A glutamate projecting from a helix, directly beside a methionine, marked the middle of the binding site on the transcriptional repressor NrdR. The binder was a nanobody, numbered here sequentially along its chain. All structures and binding effects described below were predicted by computation, and none was measured.

Target sequence: MNSVKSGCCKIENTKVIDSRQGSDLRSIRRRRECLTCKKRFTTYERVEEYELVVLKKNGTIQEFDKSKIMEGMISACQKRNVSLEQIEEVVFLLEKELIDSGRREVPSSEIGDLVIKNLYEIDKVAYIRFASVYRSFDNLEEFSEELKFLIKKS

Starting nanobody: EVQLVESGGGLVQPGGSLRLSCAASGFDFEMSVMSWVRQAPGKGLEWIGRIVTPRSIRYNPSLKSLVTISRDNSKNTLYLQMNSLRAEDTATYYCAKVKPNFYLSNDDIEYDYWGQGTTVTVSS

That glutamate, the target's Glu71, formed a salt bridge with the binder's Arg50 in CDR2. CDR1 lay against the target's Ile74 and Cys77, while CDR3 reached toward its Ile111, Phe130 and Val133. Each round mutated the working design, the best variant so far, and was compared with it.

## Round 1: Ile109Leu

Ile109Leu, in CDR3, left predicted affinity about the same and was not kept. The isoleucine had no consistent contact with the target, and the leucine only grazed the target's Glu71. Rearranging a hydrocarbon side chain so far to the margin probably mattered little.

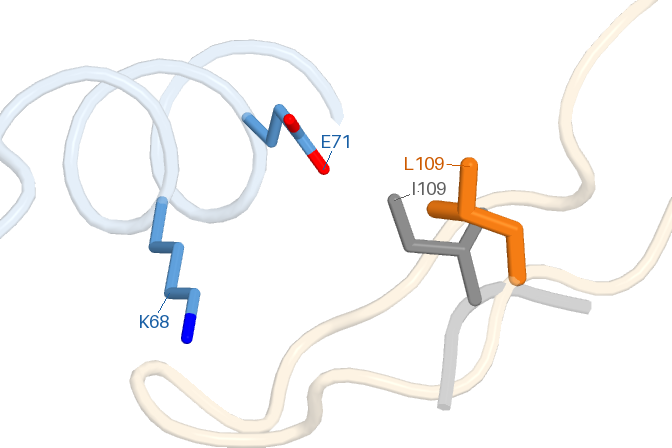
Ile109Leu is shown with the old side chain in gray, the new one in orange and the target's Lys68 and Glu71 in blue. Dashes in these pictures mark polar contacts in a single prediction; only those that persist from model to model count as bonds in the text.

## Round 2: Pro100Leu

With Pro100Leu, predicted affinity fell, so proline stayed. It had only brushed the target's Ser75 and Gln78, yet the leucine variant could not be placed reliably on the target. Such light contacts did not explain the loss, although the rigid proline ring may have helped shape CDR3.

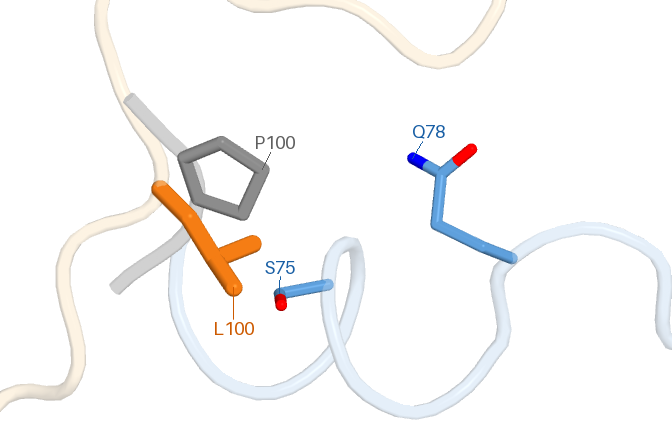
Pro100Leu is shown near the target's Ser75 and Gln78.

## Round 3: Arg55Trp

Arg55Trp, in CDR2, scored below the working design and was dropped. Arginine had formed a salt bridge with the target's Glu88, which a neutral indole cannot do. Losing that pair was a plausible cause, but the variant's position was too uncertain to assign new contacts.

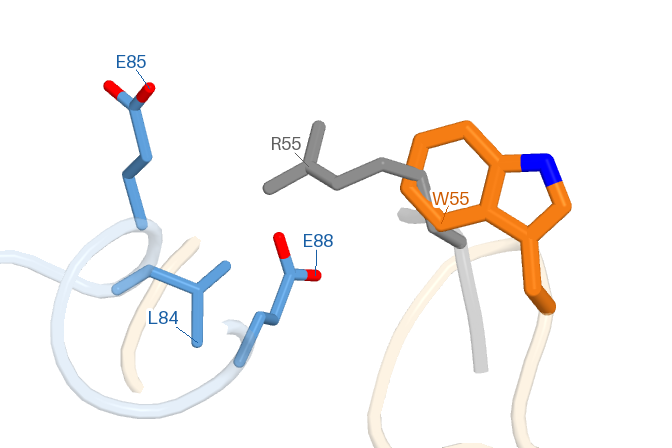
Arg55Trp appears with the target's Leu84, Glu85 and Glu88.

## Round 4: Ser105Phe

Ser105Phe, in CDR3, was predicted to boost binding greatly and entered the working design. Serine had rested against the target's Lys56. The phenyl ring instead settled among the target's Val54, Gln62, Phe64, Lys68, Ile69 and Ile111, while the binder's Leu104 gave up its contact with Ile69. The gain probably came from filling a largely hydrophobic pocket that serine was too small and polar to occupy.

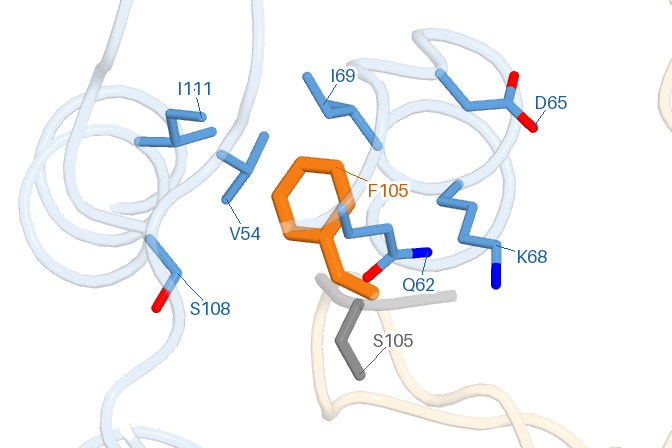
Ser105Phe is drawn among target residues including Val54, Gln62, Lys68, Ile69 and Ile111.

## Round 5: Ser32Leu and Phe105Tyr

The variant carrying Ser32Leu and Phe105Tyr was expected to be a weaker binder and was set aside. Position 32, in CDR1, had no lasting target contact in either form. Tyr105 hydrogen-bonded to the backbone of the target's Asp65 but lost the target's Phe64, Ile69 and Ile111. The salt bridge from binder Asp107 to target Lys68 also disappeared. The hydroxyl may have drawn the ring away from its nonpolar partners, though neither mutation was tested alone.

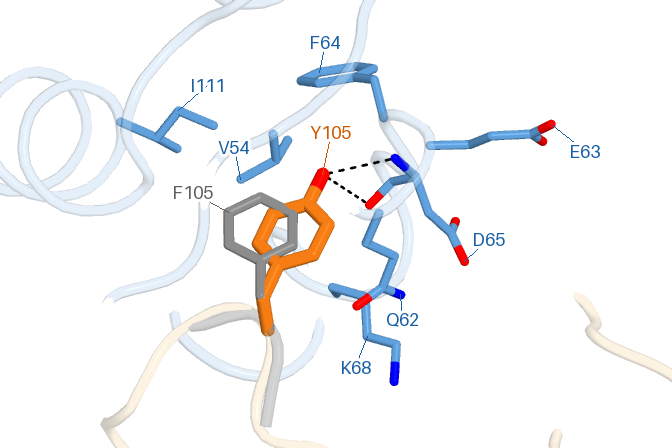
Phe105Tyr is shown with the target's Val54, Gln62, Phe64, Asp65, Lys68 and Ile111.

## Round 6: Leu104Ile

Leu104Ile, in CDR3, scored about level with the working design, which kept its leucine. Both isomers lay against the target's Phe130. Isoleucine exchanged the target's Ile111 for Ile69 and Tyr134, adding a backbone hydrogen bond to the latter. The two sets of mostly hydrophobic contacts were apparently of similar worth.

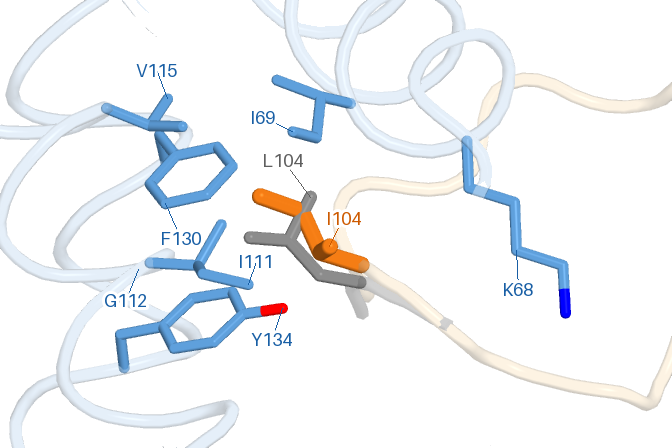
Leu104Ile appears among target residues including Ile69, Ile111, Phe130 and Tyr134.

## Round 7: Ser56Leu

Predicted affinity rose with Ser56Leu, in CDR2, and the mutation was carried forward. Serine had touched only the target's Met70, whereas leucine covered both Met70 and Ser67. The binder's Arg50 gained a hydrogen bond to that Ser67 but came near the like charge of target Lys68. Binder Asp107 lost its bonds to target Gln62 and Lys68, and binder Thr53 its packing against target Glu88. Better nonpolar cover for the methionine may have helped outweigh those costs.

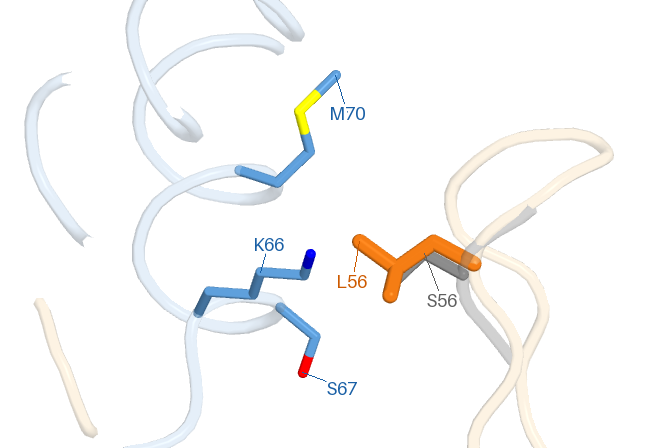
Ser56Leu is drawn beside the target's Lys66, Ser67 and Met70.

## Round 8: Arg50Gln and Thr53Trp

Together, Arg50Gln and Thr53Trp scored far below the working design and were rejected. In CDR2, Arg50 had paired with the target's Glu71, while Thr53 had touched the target's Met70 and Leu84 and hydrogen-bonded to its Glu88. No dependable model of the new complex emerged. Lost charge, added bulk or both could have been responsible.

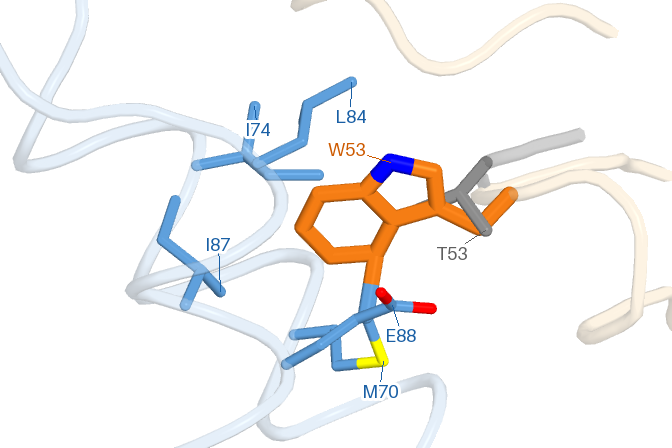
Thr53Trp is shown with the target's Met70, Ile74, Leu84, Ile87 and Glu88.

## Round 9: Arg50His and Leu104Phe

Arg50His with Leu104Phe was predicted to diminish binding sharply, and neither was kept. Histidine still hydrogen-bonded to the target's Glu71, but the salt bridge and the bond to target Ser67 were gone. Phe104 spread onto the target's Ile69, Gly72, Gly112, Val115 and Tyr134 and left Ile111, while binder Phe102 lost touch with target Phe130. The missing charge or crowding within CDR3 might have explained the result, but the pair could not separate them.

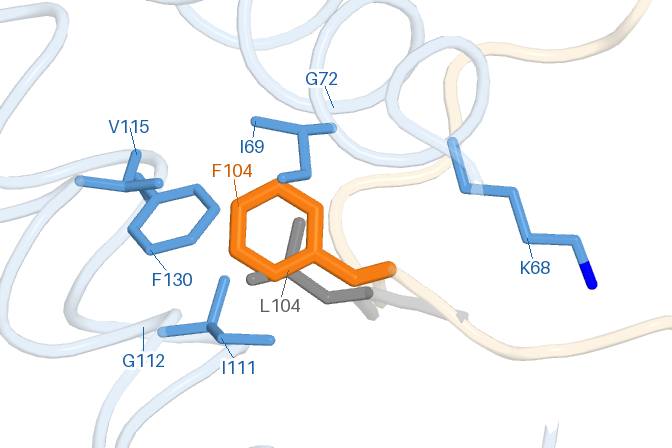
Leu104Phe appears among target residues including Ile69, Gly72, Gly112, Val115 and Phe130.

## Round 10: Tyr103Phe

After Tyr103Phe, in CDR3, predicted affinity was essentially unchanged, and tyrosine remained. Either ring leaned on the target's Val133, suggesting that the hydroxyl contributed little in this setting.

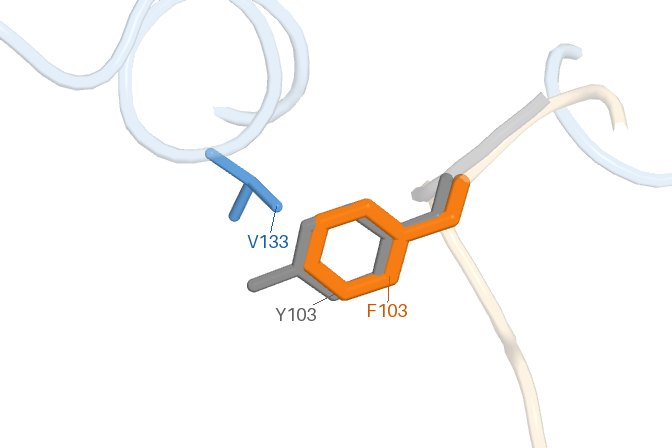
Tyr103Phe is drawn next to the target's Val133.

## Round 11: Thr53Trp

With Thr53Trp alone, predicted affinity was far lower, so threonine was retained. The variant had no trustworthy placement on the target. Tryptophan was probably too large for the space between the target's Met70 and Leu84, from which threonine had reached Glu88. Because this mutation sufficed for a large loss, round 8 revealed little about Arg50Gln.

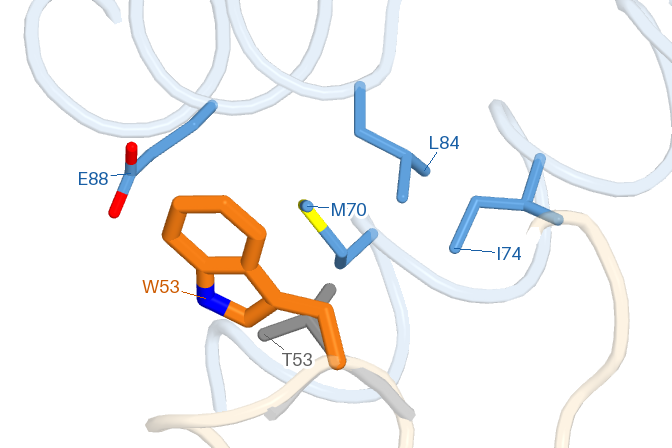
Thr53Trp is shown beside the target's Met70, Ile74, Leu84 and Glu88.

## Round 12: Thr53Ser and Arg58Glu

Predicted affinity fell when Thr53Ser and Arg58Glu were combined in CDR2, and both were discarded. Serine preserved the hydrogen bond to the target's Glu88 but, lacking threonine's methyl group, no longer touched its Met70 or Leu84. Arg58 had formed a salt bridge with the target's Asp65. Glutamate put a like charge there instead, though it hydrogen-bonded to target Ser67. Either the reduced packing or the repulsion could have contributed.

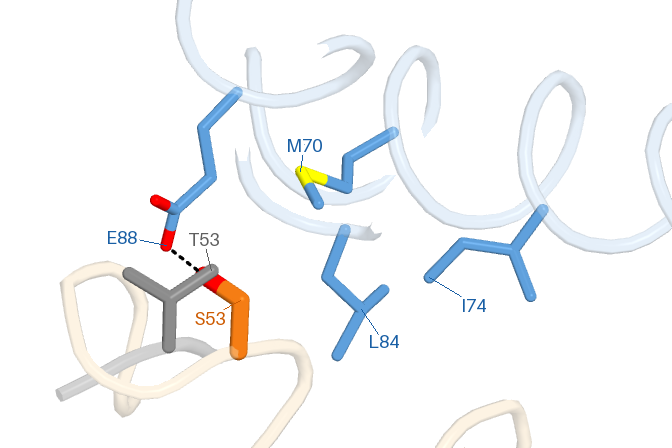
Thr53Ser appears with the target's Met70, Ile74, Leu84 and Glu88.

## Round 13: Arg58His

The Arg58His variant was expected to be a much weaker binder and was not adopted. Histidine lost the salt bridge to the target's Asp65 and hydrogen-bonded to its Ser67, while the binder's Arg50 lost its own bond to that serine. Both replacements of Arg58 thus pointed to the value of its charge pair. The contacts did not explain why histidine cost more than the double mutation containing glutamate.

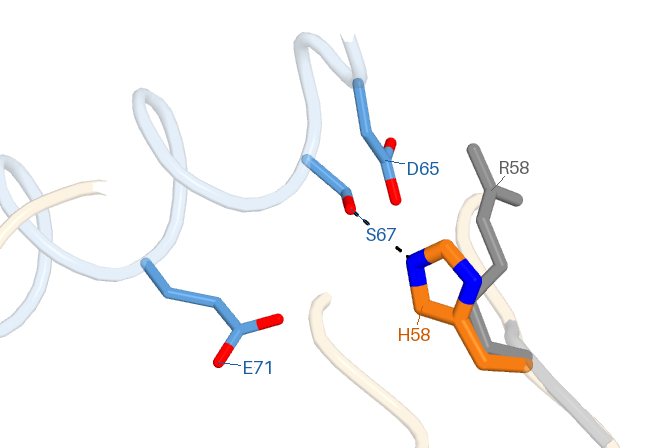
Arg58His is shown with the target's Asp65, Ser67 and Glu71, with the old binder laid onto the new pose.

## Round 14: Met34Leu and Asn101Gly

Met34Leu and Asn101Gly jointly scored below the working design and were left out. Neither residue at position 34, in CDR1, steadily engaged the target, and Gly101 kept asparagine's backbone hydrogen bond to target Ser75. Nearby CDR3 contacts shifted, however: some were gained, but binder Tyr103 left target Val133 and binder Leu104 left target Phe130. Glycine may have loosened the loop, or Leu34 may have altered the nanobody's internal packing.

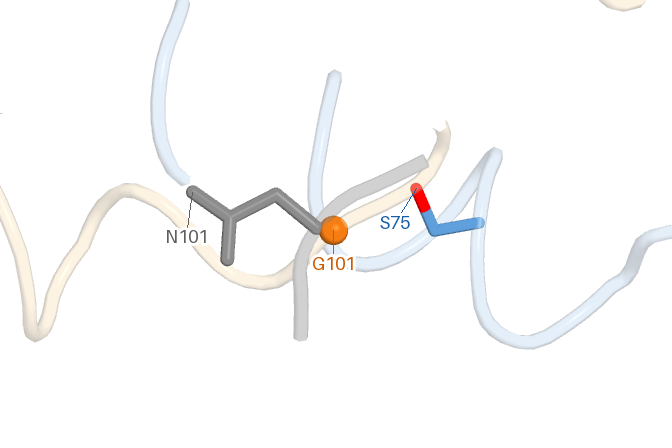
Asn101Gly is drawn near the target's Ser75, with the old binder superimposed on the new pose.

## Round 15: Phe102Ile and Asn106Ser

With Phe102Ile and Asn106Ser, both in CDR3, predicted affinity was higher, and the pair joined the working design. Isoleucine kept phenylalanine's contacts with the target's Ser75, Ala76, Phe130 and Val133 and added Arg129. Serine preserved asparagine's backbone hydrogen bond to target Lys68. The branched side chain may have fitted these helices more closely, but neither mutation could be credited alone.

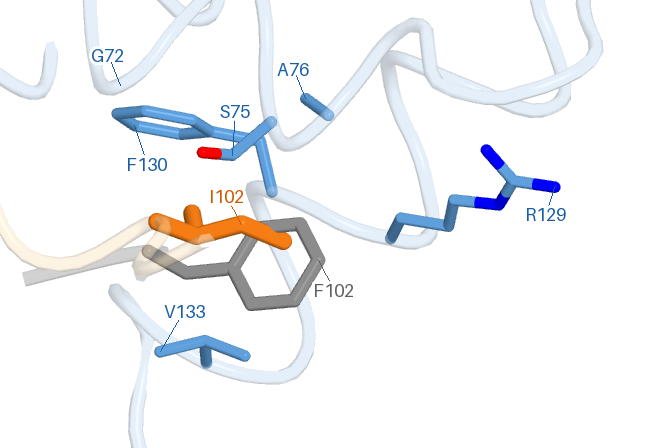
Phe102Ile appears with the target's Gly72, Ser75, Ala76, Arg129, Phe130 and Val133.

## What the target favored

The best design carried Ser56Leu, Phe102Ile, Ser105Phe and Asn106Ser. It was expected to be a far stronger binder than the starting nanobody, and its interface was modelled with confidence.

Final sequence: EVQLVESGGGLVQPGGSLRLSCAASGFDFEMSVMSWVRQAPGKGLEWIGRIVTPRLIRYNPSLKSLVTISRDNSKNTLYLQMNSLRAEDTATYYCAKVKPNIYLFSDDIEYDYWGQGTTVTVSS

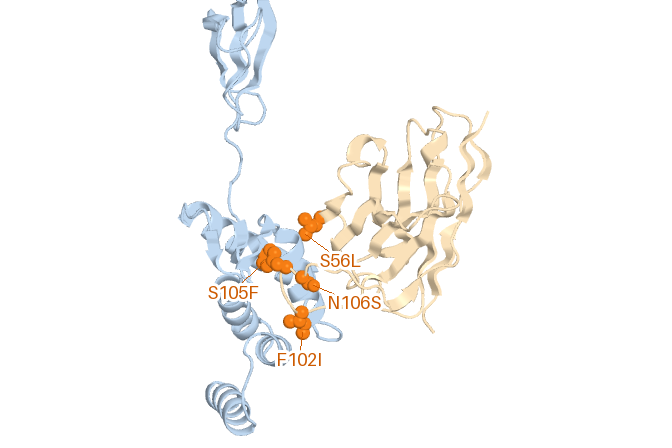
The whole final complex is shown with the target in pale blue, the binder in pale orange and the side chains that differ from the start as orange spheres.

In CDR3, the predictions favored well-fitted hydrophobic side chains. The largest gain came from phenylalanine at binder position 105, in the pocket lined by the target's Val54, Phe64, Ile69 and Ile111. Leucine or isoleucine served at 104, and tyrosine or phenylalanine at 103. Isoleucine at 102 was favored in combination with serine at 106.

In CDR2, they favored arginines at 50, 55 and 58, facing the target's Glu71, Glu88 and Asp65 respectively, although Arg50 was never mutated alone. Around the target's Met70, they preferred leucine at binder position 56 and a compact threonine at 53, able both to pack and to hydrogen-bond.

The predictions argued against tryptophan at binder position 53, against breaking the arginines' salt bridges and against exchanging Pro100 for leucine. On the less certain evidence of paired mutations, they also disfavored a hydroxyl on the ring at 105, an aromatic ring at 104 and glycine at 101.